# A minibinder for the propionyl-CoA carboxylase regulator

The target is the propionyl-CoA carboxylase regulator from Mycobacteriaceae.

Target sequence: MRNTRREWDRTVTIDENAIQMRLGANIKACREKLGLAQTTLGERSGIHRTYINQLENGHKNLTVVVLSRLADALGTTPSALTKGILNEEPQDSDTDATG

Starting binder: HRYFEYLDEFRAFLDEARDELSEEDARDFEILYYLLASYAERAAERAERGEATEEEEEALYREFLVAFPSIFRDFRSTVEEARRRH

Computed backbone of the complex, before any changes:
């Protein structure tokens, strides 16, 4: 009996805006921890500084490709940059009617 | 479905490794799966709607092929580290 789902997992509380805001904040925190300017991160990642600024402030959606490039430039991993983005409620996050 | 095999591989490994990961790590990789799947879905939809040239379609796919192995490698390393702590 297989319980495989190919749908985007809506049982996990995935709010795209919340994901993007938190990704941006994590990138900014990591960059600042290393003492890097946005311009320097841009040069290392091949991502325009203006786009980095917009991502960090939640004004642009970050693609998985951009996430991977930024993680590499920051000397970390995409998984490290995704920490704490999903709600920390361990269960029943999908019991609300809001979907 | 040129993206589907990669997404399926990631999903299968995540499901297999879930008991070996902390709840936080599993959730973090669920986000990564979501981002990978969202990227692939958007790329496929643009192609179906005729909103991308063949060159743009290949560029999106090539970029995915650069990002996916890196992310999957990080994932496997995390699982291997978790296994060593046991």

Every structure and binding outcome here comes from computation, not measurement.

## Along the binder's helix 2

Trial 1 combines D28F and E41W, and predicted binding falls far below the reference, which is the starting design. Binder D28 lies against target T82 and K83, while E41 has no lasting partner. The variant cannot be placed reliably. A ring may be too bulky at 28, but either mutation could be responsible.

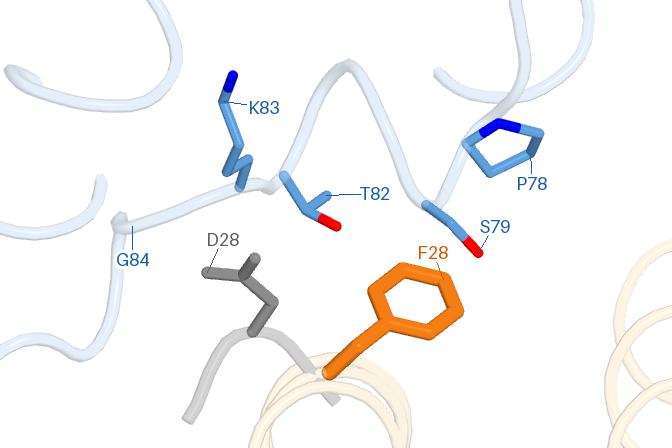
D28F beside target S79, T82 and K83, with the old side chain gray, the new one orange and target residues blue. Throughout, dashed lines are the polar contacts of just the one model drawn; the text counts only contacts that most of the models share.

Trial 2 makes R11Y, L35I, A37F and D74Y, and expected affinity drops steeply. In the reference, only L35 (on target L23 and V64) and helix 3's D74 (on target T77) hold steady contacts among these four. Altered branching at 35 or bulk at 74 could spoil the fit, but no trustworthy pose emerges to tell us.

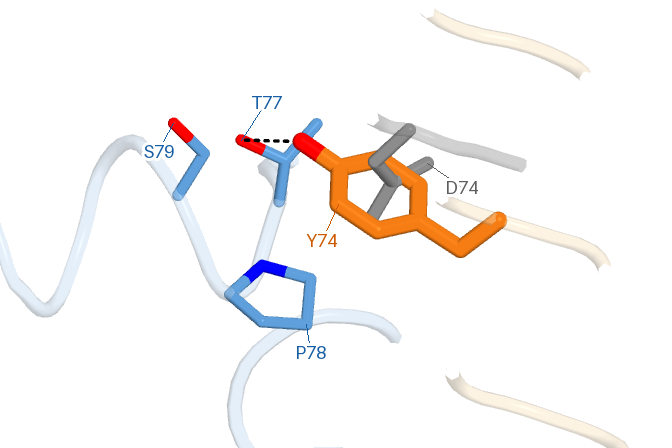
D74Y beside target T77, P78 and S79.

## Helix 3 and target V65 to S68

With E63D and F64M, trial 3 is likely to bind much more poorly. Binder E63 rests on target V65 and forms a salt bridge with R69, while binder F64 only grazes V65. Aspartate keeps the charge but may lack the reach, though this is a guess with two mutations and an uncertain pose.

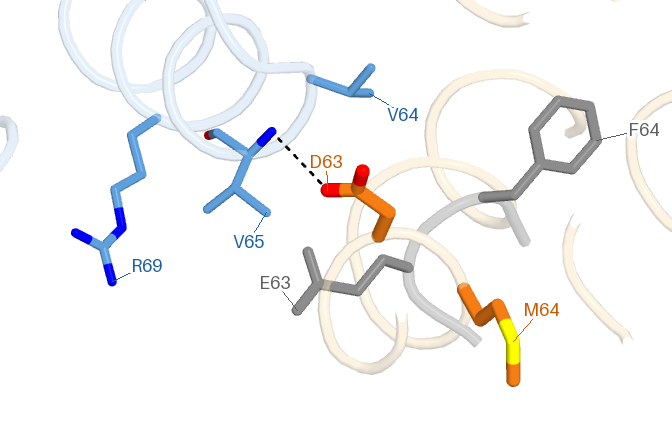
E63D and F64M near target V64, V65 and R69.

In trial 4, A37P with A67E is computed to be strongly unfavorable, and the binder finds no dependable placement. A37 has no steady target contact, but proline tends to break helices. A67 sits against target V65, a hydrophobic neighbor ill suited to a carboxylate. Either could account for the loss.

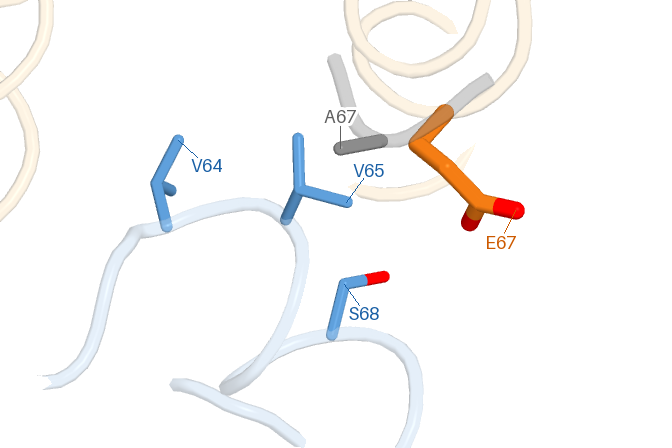
A67E, overlaid on the reference pose, near target V64, V65 and S68.

Trial 5, E63F alone, greatly destabilizes the modelled complex. No reliable pose results, but phenylalanine cannot pair with target R69 and may crowd V65. This position seems to prefer glutamate's length and charge.

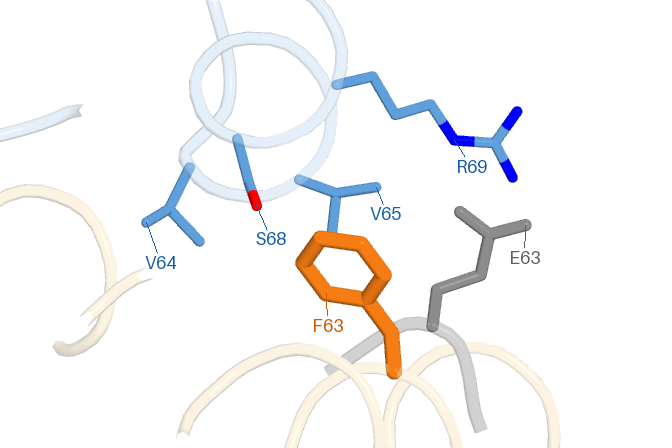
E63F, overlaid on the reference pose, near target V65, S68 and R69.

Now take trial 6, A37V with S70F, which helps predicted binding. Binder S70 only brushes target S68, whereas F70 lies across S68, A71, D72 and P78. V37 just grazes target T4. Elsewhere, binder Y34 gains target W8, and D74 gains P78 and a hydrogen bond to the S79 backbone. The ring covering unused surface is the likelier cause, although it is not tested alone. Both mutations enter the reference.

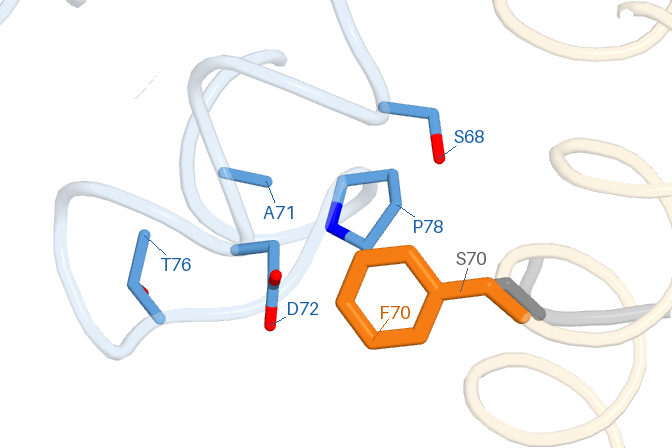
S70F with target S68, A71, D72 and P78.

## Around target V64 and T77

Trial 7 brings R18W, Y39F, E45Q and A67S, and modelled engagement is reduced. Without its hydroxyl, binder F39 keeps target V64 and V65 but loses T63. S67 still meets V65, now with a polar group. Position 18 stays unengaged, and 45 loses a faint touch on target M1. Binder D28 gains a hydrogen bond to the target's G84 backbone, but D25 loses its salt bridge with K83. Several small losses may be adding up.

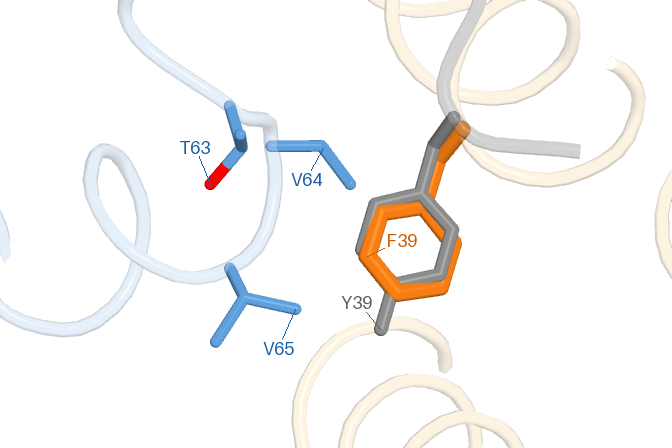
Y39F with target T63, V64 and V65.

For trial 8, A67V with D74N, predicted affinity is sharply down. Binder A67 abuts target V65, where valine may not fit. D74 sits on target T77 and P78 and hydrogen-bonds to both the backbone and side chain of S79, at the start of a helix, where negative charge is generally welcome. Asparagine gives up that charge. The pose is unresolved, so both explanations remain tentative.

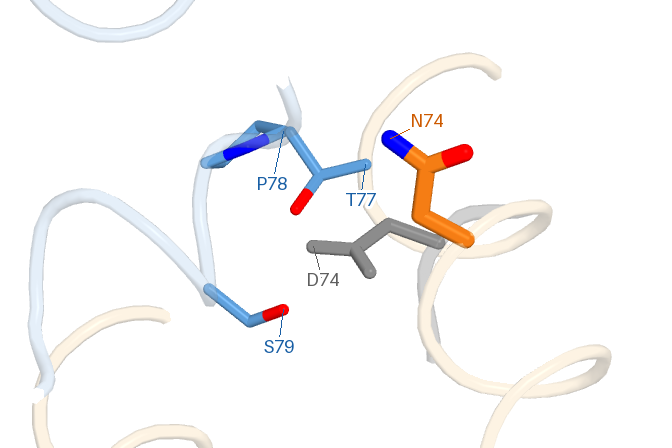
D74N, overlaid on the reference pose, beside target T77, P78 and S79.

If L35A and Y39F are made, as in trial 9, binding is expected to be far poorer. Binder L35 covers target L23 and V64, and Y39 covers T63 to V65. No credible pose remains. Alanine would plausibly leave a hole in this hydrophobic patch, though the lost hydroxyl may also matter.

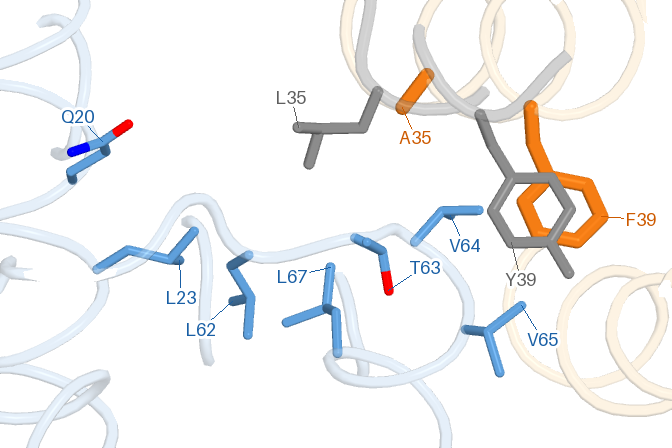
Y39F and L35A near target L23, T63, V64 and V65.

## Around target P78 to L86

Trial 10, with D28N, E63A, I71Q and D74N, comes out as highly unfavorable in the prediction. It neutralizes the binder's acids facing target K83, R69 and S79, and puts an amide where I71 meets target P78. With no reliable placement, the blame cannot be divided.

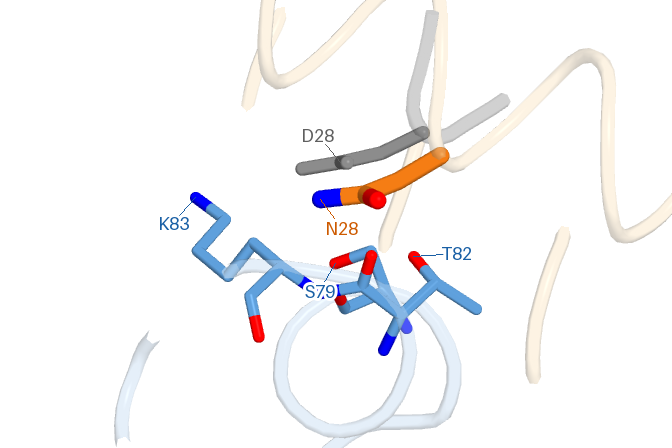
D28N, overlaid on the reference pose, near target S79, T82 and K83.

Trial 11, D28S alone, stabilizes the modelled complex. The aspartate simply leans on target T82 and K83. Serine nestles against S79 and T82 and hydrogen-bonds to the backbone of S79 and K83, while its own backbone bonds to T82. Binder E24 also reaches K83. A smaller side chain apparently lets helix 2 settle more snugly. This becomes the reference.

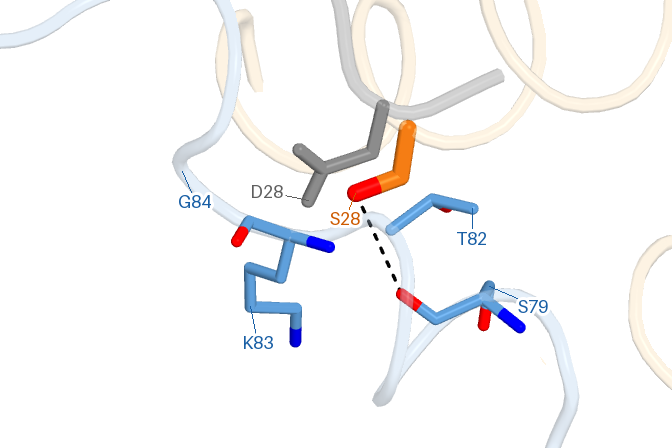
D28S with target S79, T82 and K83.

Consider trial 12, S28A with V37T, which leaves predicted binding about the same. Binder A28 keeps only its contact with target T82, position 37 has no steady partner either way, and Y34 loses target I19. Shedding the hydrogen bonds at no evident cost suggests that smallness matters more than the hydroxyl. The reference stays.

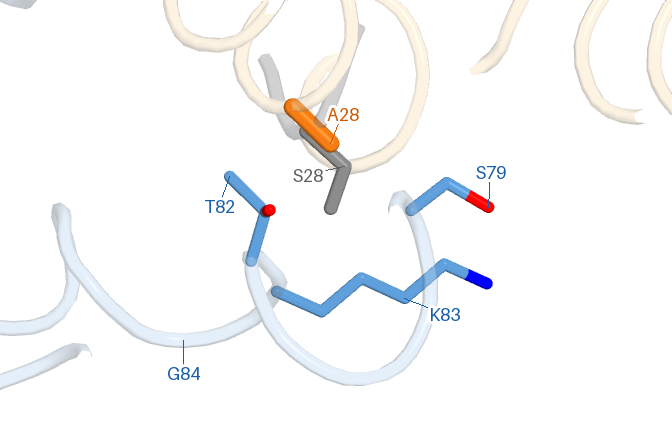
S28A with target S79, T82 and K83.

Trial 13 combines R11L, R27H, L32V and I71M, and computed engagement is greatly reduced. Binder L32 lies firmly on target P78, S79 and T82, but the shorter valine only skims P78 and T82. M71 spreads from target P78 onto V64, L67 and S68. H27 settles on target L86, and position 11 trades a graze of W8 for one of R5. Poorer filling at 32 or crowding at 71 may outweigh the added contacts.

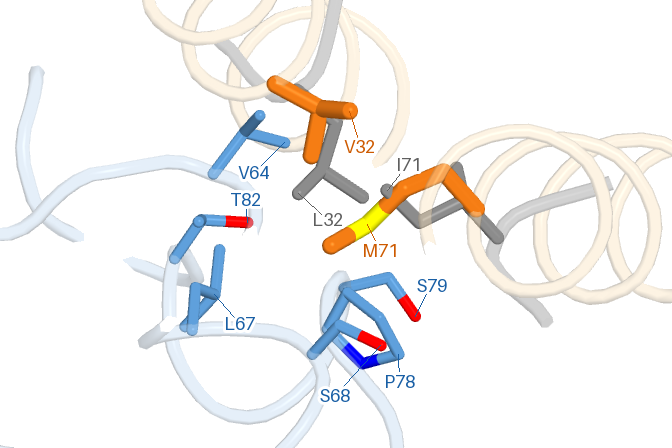
I71M and L32V with target V64, L67, S68, P78, S79 and T82.

With F29S in trial 14, expected affinity falls steeply. Binder F29 rests on target S79, and serine loses that contact. The pose shifts: binder I71 picks up target V64, but S28 loses its bonds to T82 and K83, and E30 leaves W8. The ring seems to hold helix 2 in position despite its modest footprint.

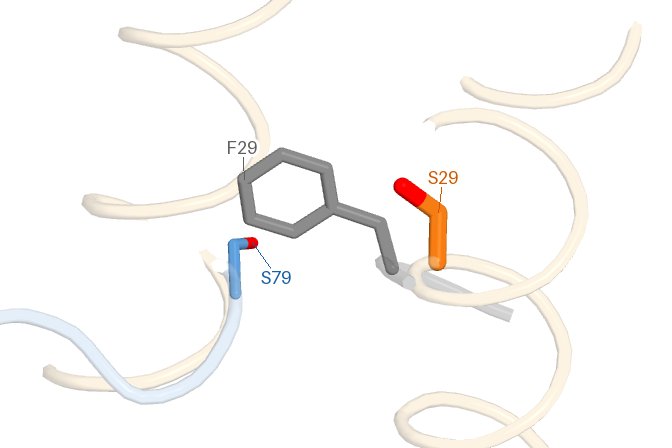
F29S beside target S79.

Making I71Y in trial 15 is likely to weaken binding. Where binder I71 meets only target P78, tyrosine adds V64, L67 and S68, with hydrogen bonds to the V64 and S68 backbone. Yet binder S28 exchanges its bonds to S79, T82 and K83 for a different one to T82. The larger residue may be wedging helix 2 out of its seat, so extra contacts need not mean a better fit.

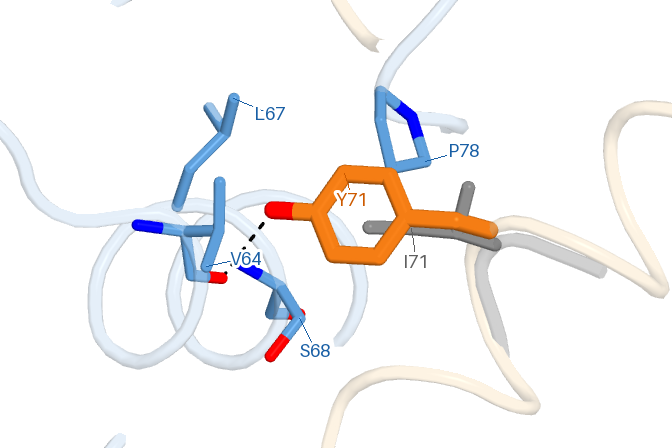
I71Y with target V64, L67, S68 and P78.

Trial 16 makes E23R, S28A, I31L and H86Q, and the predicted effect is favorable. Binder L31 keeps isoleucine's contacts with target T82, I85 and L86 and adds I19, which binder Y34 gives up. A28 fits against target S79, T82 and K83, retaining the backbone bond to T82. Binder positions 23 and 86 remain unengaged. Leucine's reach is a plausible cause, but no variant isolates it. All four mutations are kept.

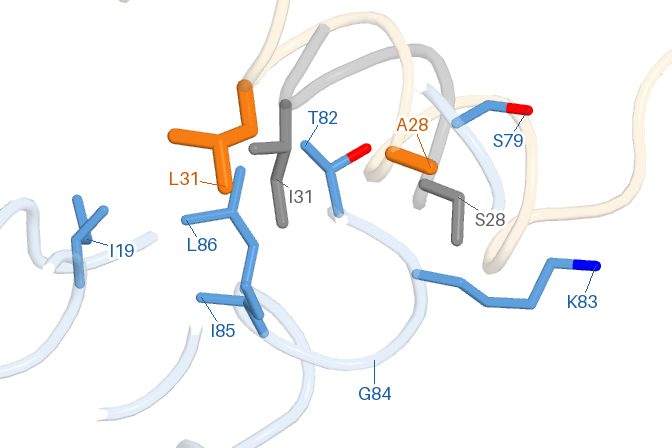
I31L and S28A with target I19, S79, T82, K83, I85 and L86.

## The whole interface

The best design is that of trial 16, predicted to bind far better than the start and with a confidently modelled interface. It carries E23R, D28A, I31L, A37V, S70F and H86Q.

Final binder: HRYFEYLDEFRAFLDEARDELSREDARAFELLYYLLVSYAERAAERAERGEATEEEEEALYREFLVAFPFIFRDFRSTVEEARRRQ

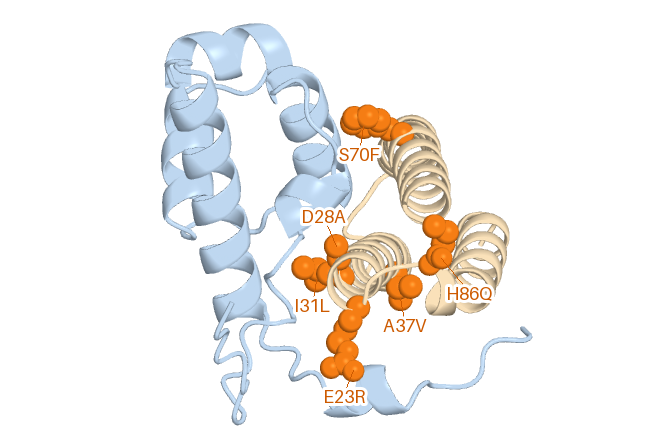
The final complex, with the target pale blue, the binder pale orange and side chains that differ from the start as orange spheres.

The predictions favor a largely hydrophobic helix 2. Binder position 28 suits serine or alanine against target S79 to K83, with F29 beside it. Leucines at 31, 32, 35 and 36 cover target I19, V64, P78, T82, I85 and L86, and Y39 spans T63 to V65.

On the binder's helix 3, they favor glutamate at 63, alanine at 67 against target V65, phenylalanine at 70 over S68 to P78, a compact isoleucine at 71, and aspartate at 74 bonding to S79.

The clearest things to avoid are serine at 29, phenylalanine at 63 and tyrosine at 71, each tested alone. Bulk at 28 or 67, shorter side chains at 32 or 35, proline within helix 2 and loss of the charge at 74 also look unfavorable, though that evidence comes only from combined mutations.